# Designing a minibinder for a VOC family protein

The target is a VOC family protein from Pseudomonadota.

Target sequence: MNTAPQLAFAGDCRQAFEFYARLMGGVITVMNTFGANEDKALPPGSTAAAPDQVRFAELSLGHSVLRGNDVPPDQHVPMQGFSVSLHIEGANEARRIFEALSEGGTVTTPLAEVDWADRVDLVDRFGMVTDRFGVPWLVLAVKG

Starting binder sequence: GFKAVKDEDGEFFAKEVEKEGNNQRIIAINQDDVGITLEDVERDPELAKEIDKILYEAVKTAKNQEDVKKVKEKLKELHKKFQ

Folding the sequences together gives this model.
């Protein structure tokens, strides 16, 4: 039994996952698009998905995965009420990733040294950012 | 081949392979991580061919960050040979 985030995007899931893959050094193990196939039964009021819209995507980081999909823009709601936690070894690597996630996004807590974190013994820095794809991140630098 | 892309977050190489049912596997690697520029690739077709071979094997077999790290090391070593 496993759990993982399933992130719903407004049409840019592929772009987001390709960005995460190169930034975090992961691999996209599944990128499933609707393709040119017609949906035989659509819910009332639904628009047919464009062929390049993502039905299901999975990014592997090894011990964890991110999952995602696109939804029609008229059905999309903002990702809120949660964060995706990143635990990154080393302050320099954490800063590099945090800065990349910040481009075109909104920093809600600047990445800075913490005076409260001793729960995992090795937390050095903490920051929060919602990236340009609307994904809310919680970044934890683990001391080297 | 592979794609050489420039967007607002930088320059990267991407390789994808199709699987059954409109599924793709994708690997994407920042050019800065391996020190190979778009200009290097444009100037040397043999380098581009070797990059494509490495990325093709990687996209079929890589499973995690450790595998991607090994791919990056292979690309760095390849670049040294072509300098």
């Amino acid at each position: 039994m496993n759990t993982a985030p399933q992130l719903a995007f407004a049409g840019d899931c592929r772009q987001a996952f390709e960005f995460y893959a190169r930034l975090m050094g992961g691999v996209i193990t599944v990128m499933n698009t609707f393709g040119a196939n017609e949906d035989k039964a659509l819910p009332p009021g639904s628009t047919a998905a464009a062929p390049d819209q993502v039905r299901f995507a999975e990014l592997s980081l090894g011990h964890s995965v991110l999952r995602g999909n696109d939804v029609p823009p008229d059905q999309h709601v903002p990702m809120q009420g949660f964060s995706v936690s990143l635990h990154i070894e080393g302050a320099n690597e954490a800063r590099r990733i945090f800065e990349a996630l910040s481009e075109g996004g909104t920093v809600t807590t600047p990445l800075a040294e913490v005076d409260w974190a001793d729960r995992v013994d090795l937390v050095d820095r903490f920051g929060m950012v919602t990236d340009r794809f609307g994904v809310p991140w919680l970044v934890l630098a683990v001391k080297g | 081949g592979f794609k050489a892309v420039k967007d607002e977050d930088g320059e990267f190489f991407a390789k994808e392979v199709e699987k059954e049912g409109n599924n793709q596997r994708i690997i994407a690697i920042n050019q800065d991580d391996v020190g190979i520029t778009l200009e290097d690739v444009e100037r040397d077709p043999e380098l581009a061919k070797e990059i494509d071979k490495i990325l093709y094997e990687a996209v079929k077999t890589a499973k995690n960050q450790e595998d991607v790290k090994k791919v990056k090391e292979k690309l760095k070593e390849l670049h040294k040979k072509f300098q």

Every structure and effect on binding described here is a computed estimate, and none has been measured.

## N23D

Once N23D is made, the predicted interaction with the target stays about the same as in the starting design. On the binder's third strand, N23 hydrogen-bonds to target N32. Aspartate is similar in size and shape, keeps that bond and rests against N32, while its new charge brings no evident benefit. The starting design remains the running best.

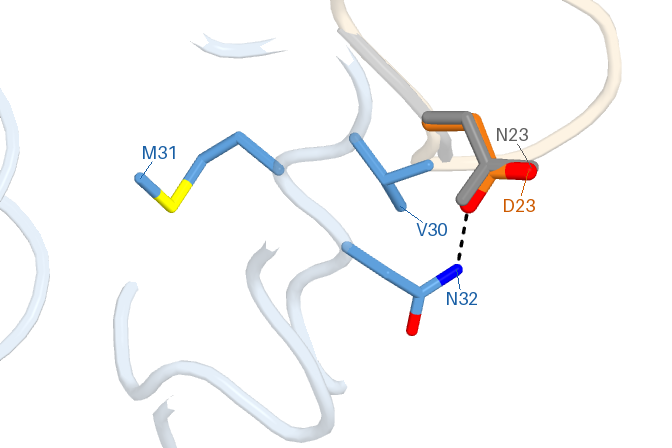
N23D near target V30, M31 and N32, with the old side chain in gray, the new one in orange and target residues in blue. Throughout, dashed lines are the polar contacts of just the one model drawn; the description keeps to bonds found in a majority of the models.

## E8R+Q24E+A28F+V41L

E8R+Q24E+A28F+V41L probably improves predicted binding, and this mutant becomes the running best. On the binder's third strand, Q24 hydrogen-bonds to target R14. E24 turns this into a salt bridge and keeps the backbone pairing with target M31. Along the same strand, A28 only grazes target E18, A21 and R22, whereas the larger F28 lies against them.

In a binder loop, R8 gains a salt bridge to target E103, while position 41, in the first helix, has no lasting target contact with either side chain. Binder D9 and E16 lose their salt bridges to target R132 and R14, respectively. The new charge pair and aromatic packing are plausible sources of the gain, but this mutant cannot separate the changes.

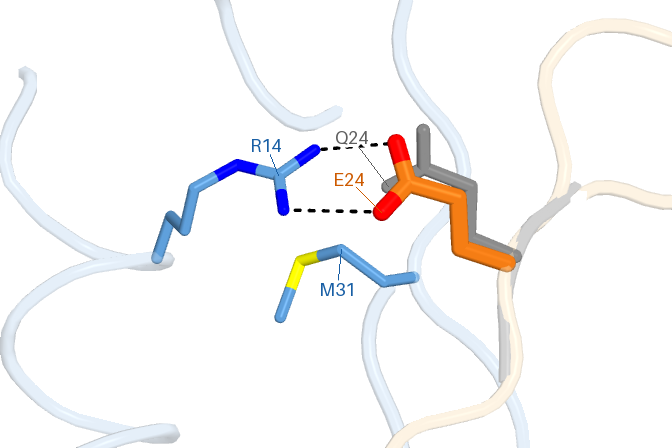
Q24E beside target R14 and M31.

## F12L+E18Y

Due to F12L+E18Y, the modelled interaction is reinforced, and both changes join the running best. Both lie on the binder's second strand. L12 leans on target R22 as F12 did, and binder position 18 makes no lasting target contact before or after. Elsewhere, binder K15 gains a salt bridge to target E18, while binder R8 loses its bridge to target E103. The benefit may be indirect, and neither change can be credited alone.

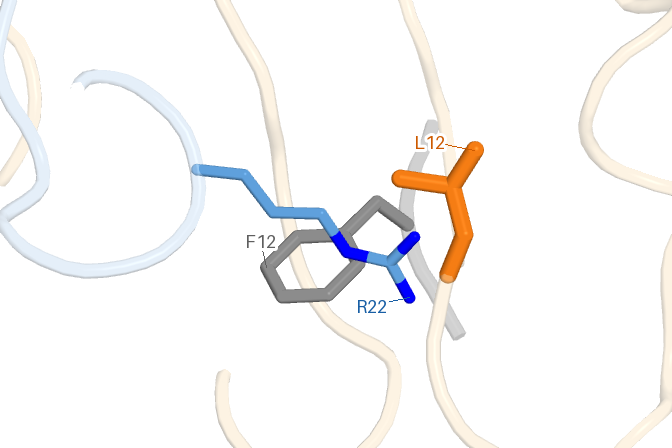
F12L beside target R22.

## E24R

Once E24R is made, the predicted interaction is severely undermined. The binder's backbone still pairs with target M31, but the salt bridge to target R14 gives way to two positive side chains close together. Trading attraction for repulsion is the likely cause, and the running best keeps E24.

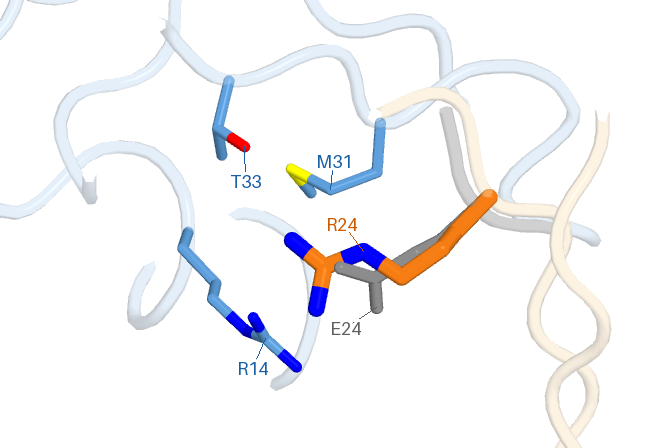
E24R near target R14, M31 and T33.

## K15G+N64H

K15G+N64H probably impairs binding severely in the model, so the running best stands. Glycine at binder position 15 removes the salt bridge to target E18, and its flexibility may also weaken the second strand. In the loop before the binder's third helix, H64 touches target G62 just as N64 did. Binder R8 regains its bridge to target E103, without rescuing the mutant. The contacts cast more suspicion on K15G, although its effect is not isolated.

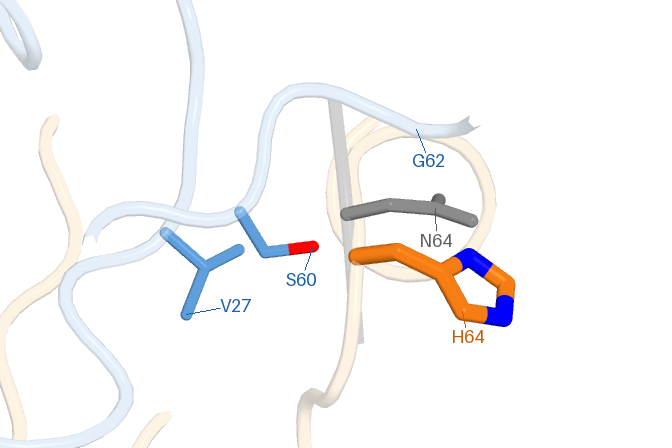
N64H near target V27, S60 and G62.

## E11Y+E24S+F28Q+K63Q

Due to E11Y+E24S+F28Q+K63Q, the computed interaction is greatly weakened, and none of these changes is kept. Binder S24 hydrogen-bonds to the backbone of target M31 but offers no charge to target R14. Binder Q28 retains contact with target E18 while giving up A21 and R22. On the binder's second strand, Y11 loses the faint contact E11 had with target R22, and in the loop Q63 preserves the backbone hydrogen bond to target S60.

Binder K15 also loses its bridge to target E18. New salt bridges from binder D9 and E16, to target R22 and R14 respectively, do not make up the deficit. The losses at binder positions 24 and 28 are plausible causes, but the blame cannot be divided.

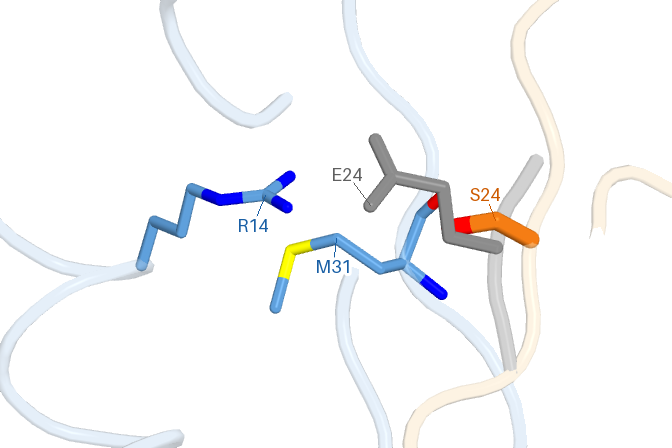
E24S beside target R14 and M31.

## A14L

Once A14L is made, the predicted interaction is strengthened, and this mutant becomes the running best. Neither alanine nor leucine at this position on the binder's second strand has a lasting target contact, so the contacts do not explain the gain. Leucine suits strands better than alanine and offers more hydrophobic surface, so it may steady the binder's own fold.

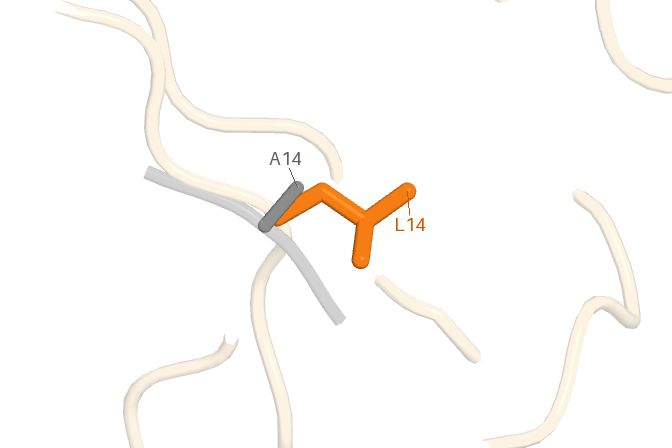
A14L, with no target residue close enough to be drawn.

## I26R

I26R probably causes a large drop in predicted binding, and the running best keeps isoleucine. On the binder's third strand, I26 pairs with target I28 through the backbone and nestles against its side chain. Arginine retains these contacts and adds a salt bridge to target E18, but it also presses against the positive target R14. Repulsion, along with the loss of a branched hydrophobic side chain well suited to strands, may outweigh the bridge. Notice that a new salt bridge has to be judged together with the charges around it.

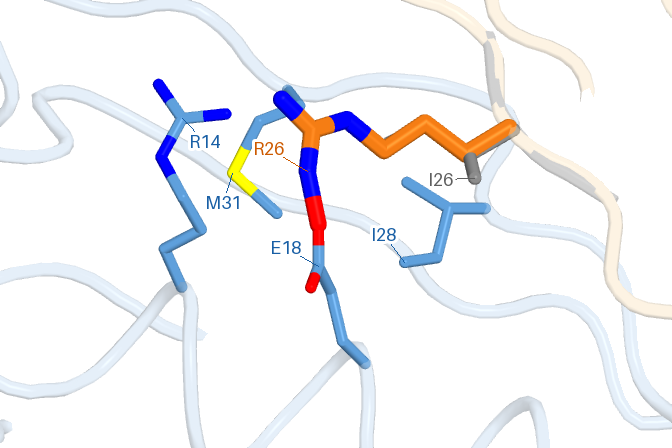
I26R among target R14, E18, I28 and M31.

## R8E

Due to R8E, the modelled interaction is neither clearly strengthened nor weakened, and the running best keeps R8. By now this binder loop residue lies against target R132, a like charge. Glutamate replaces that pairing with a salt bridge, which looks favorable, yet no gain follows. One possible reason is that charges on a mobile loop are screened by water and contribute little.

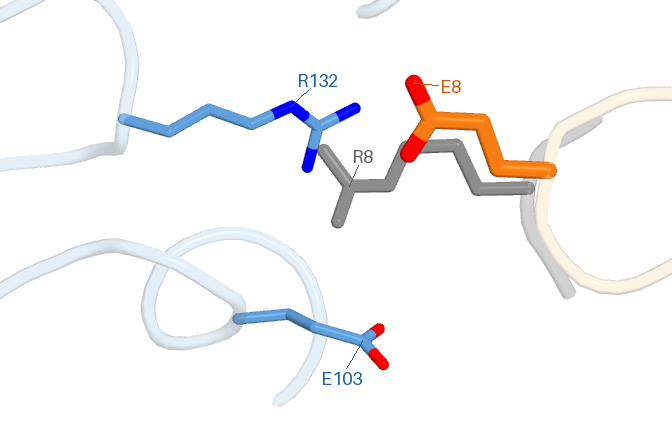
R8E near target E103 and R132.

## F13L

Once F13L is made, the predicted interaction is undermined, so F13 stays. Both side chains reach from the binder's second strand to target R22, and the contacts alone do not explain the loss. A flat aromatic ring may fit against arginine better than leucine does, or give more support to the binder's fold.

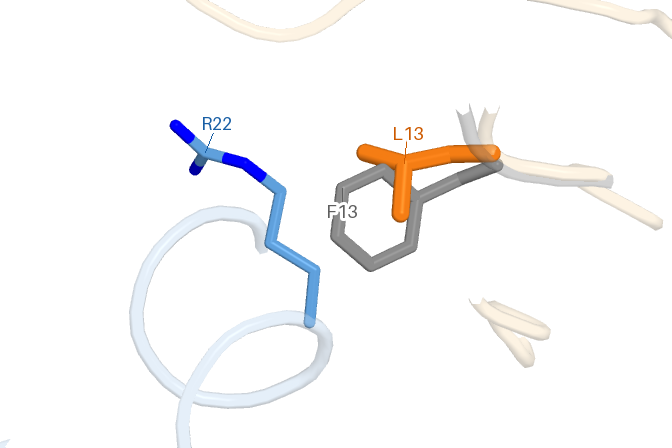
F13L beside target R22.

## R25Q+I26K

R25Q+I26K probably weakens predicted binding sharply, leaving the running best unchanged. Binder Q25 rests on target T29 as R25 did. Binder K26 behaves much like the earlier arginine: it keeps the contacts with target I28 and forms a salt bridge to target E18, but brings positive charge near target R14. Binder I27 and A62 also lose touch with target V27. The result fits the idea that position 26 suits a positive charge poorly, though R25Q may contribute.

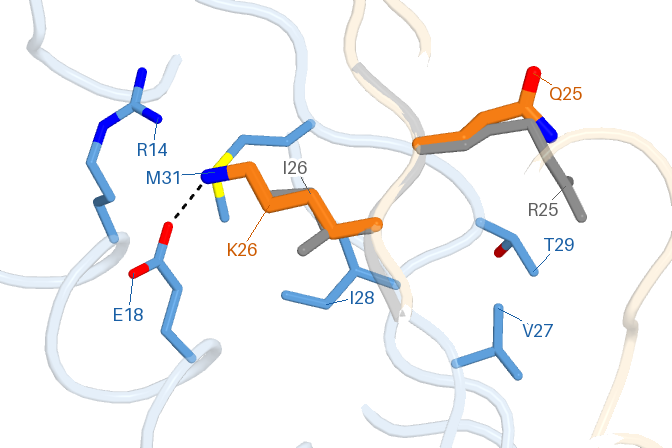
R25Q+I26K near target R14, E18, V27, I28, T29 and M31.

## N64P

Due to N64P, the computed interaction is weakened, and the running best keeps N64. Asparagine sits against target G62, whereas proline only skims target S60 and G62. Its neighbors in the binder loop suffer too: A62 leaves target V27, and K63 loses its backbone hydrogen bond to target S60. Proline restricts backbone angles, so it may bend the loop out of its preferred shape.

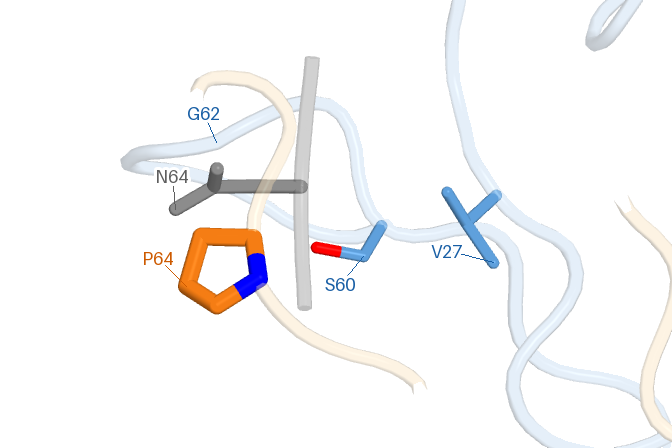
N64P near target V27, S60 and G62.

## F28Y

Once F28Y is made, the predicted interaction is preserved at about the level of the running best, which keeps F28. Tyrosine still covers target E18 and R22 and adds a hydrogen bond to E18, but loses contact with target A21. The shared aromatic ring seems to be what matters, with the hydroxyl adding no net benefit.

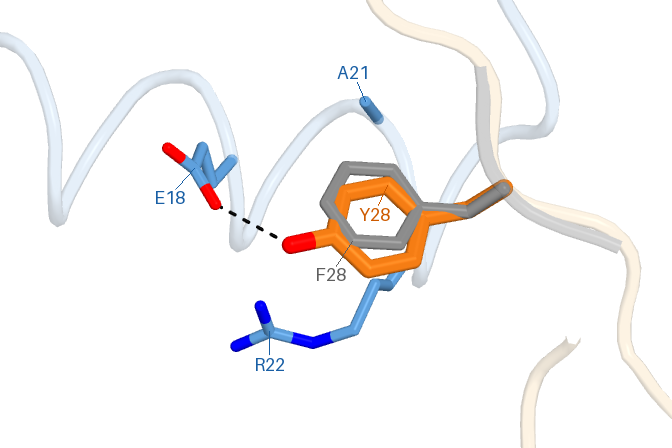
F28Y beside target E18, A21 and R22.

## N22D

N22D probably makes little difference to predicted binding and is not carried forward. This binder loop residue hydrogen-bonds to target T33 backbone to backbone, and aspartate does the same. A contact made through the main chain can plausibly tolerate a swap between such similar side chains.

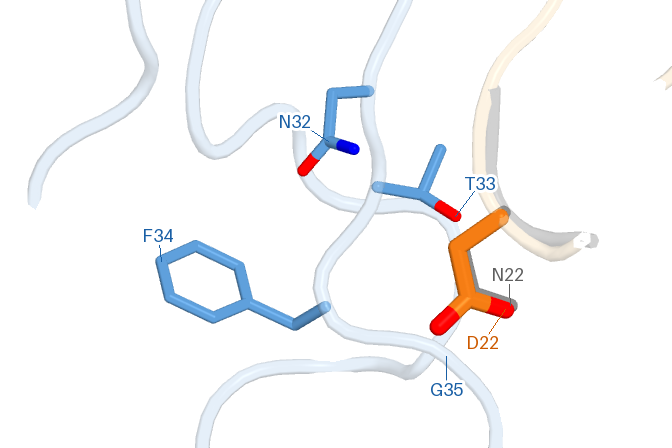
N22D near target N32, T33, F34 and G35.

## D7Q+R25E+I26R+F28E

Due to D7Q+R25E+I26R+F28E, the predicted interaction is severely undermined, and the running best stands. The mutant cannot be placed reliably on the target, so its contacts are unknown. In the running best, D7 on the binder's first strand touches target R22, while binder R25, I26 and F28 meet target T29, I28 and the E18, A21 and R22 patch, respectively. I26R is already damaging alone, and F28E removes the ring and could put negative charge near target E18. The share of each change remains uncertain.

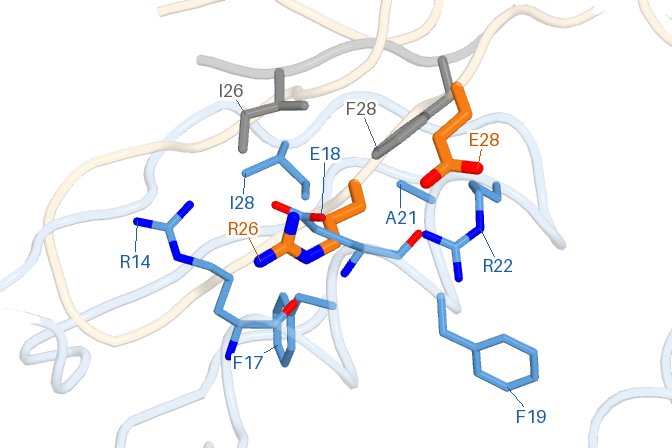
I26R and F28E, with the mutant laid onto the earlier design's pose, near target R14, E18, A21, R22 and I28.

## F28N

F28N is expected to weaken the interaction greatly, so the running best keeps F28. The small, polar asparagine reaches target R22 but no longer covers E18 or A21, and binder I27 loses contact with target V27. Set beside the tolerated tyrosine, this single change suggests that this patch of target helix needs a broad side chain such as an aromatic ring.

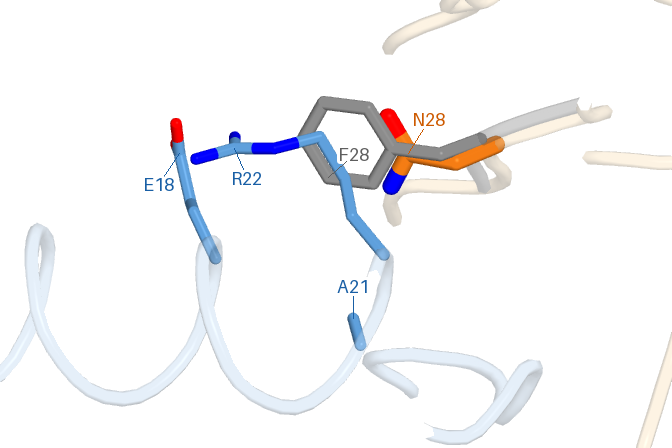
F28N beside target E18, A21 and R22.

## The overall best design

The best design is the running best reached with A14L. It carries E8R+F12L+A14L+E18Y+Q24E+A28F+V41L, has a confidently modelled interface, and is predicted to bind far better than the starting design.

Final binder sequence: GFKAVKDRDGELFLKEVYKEGNNERIIFINQDDVGITLEDLERDPELAKEIDKILYEAVKTAKNQEDVKKVKEKLKELHKKFQ

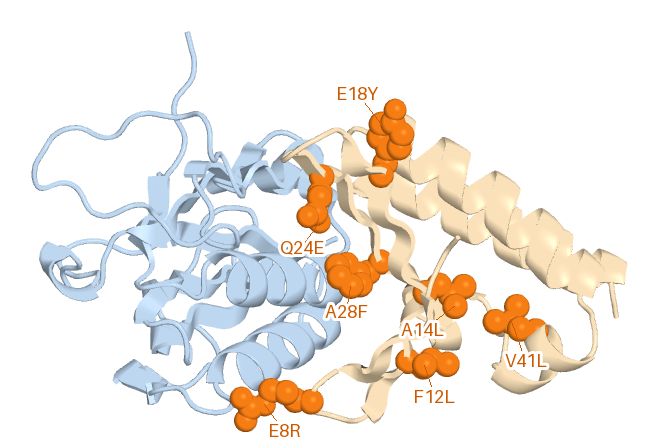
The whole final complex, with the target in pale blue, the binder in pale orange and side chains that differ from the start as orange spheres.

## What this target wants from a binder

The predictions favor a binder whose third strand pairs with the target's backbone at I28 and M31, while its side chains reach the helix bearing target R14, E18, A21 and R22. On the binder, they favor glutamate at 24 facing target R14, hydrophobic isoleucine at 26 against target I28, and phenylalanine or tyrosine at 28 across the helix.

On the binder's second strand, they favor F13 against target R22 and, less certainly, K15 opposite target E18. L14 helps without a direct contact. The binder loop at 62 to 64 seems best left in a shape that meets target V27, S60 and G62, while binder positions 8, 22 and 23 tolerate the charge changes tried.

The predictions argue against positive charge at binder positions 24 or 26 near target R14, a small polar side chain at 28, leucine at 13 and proline at 64.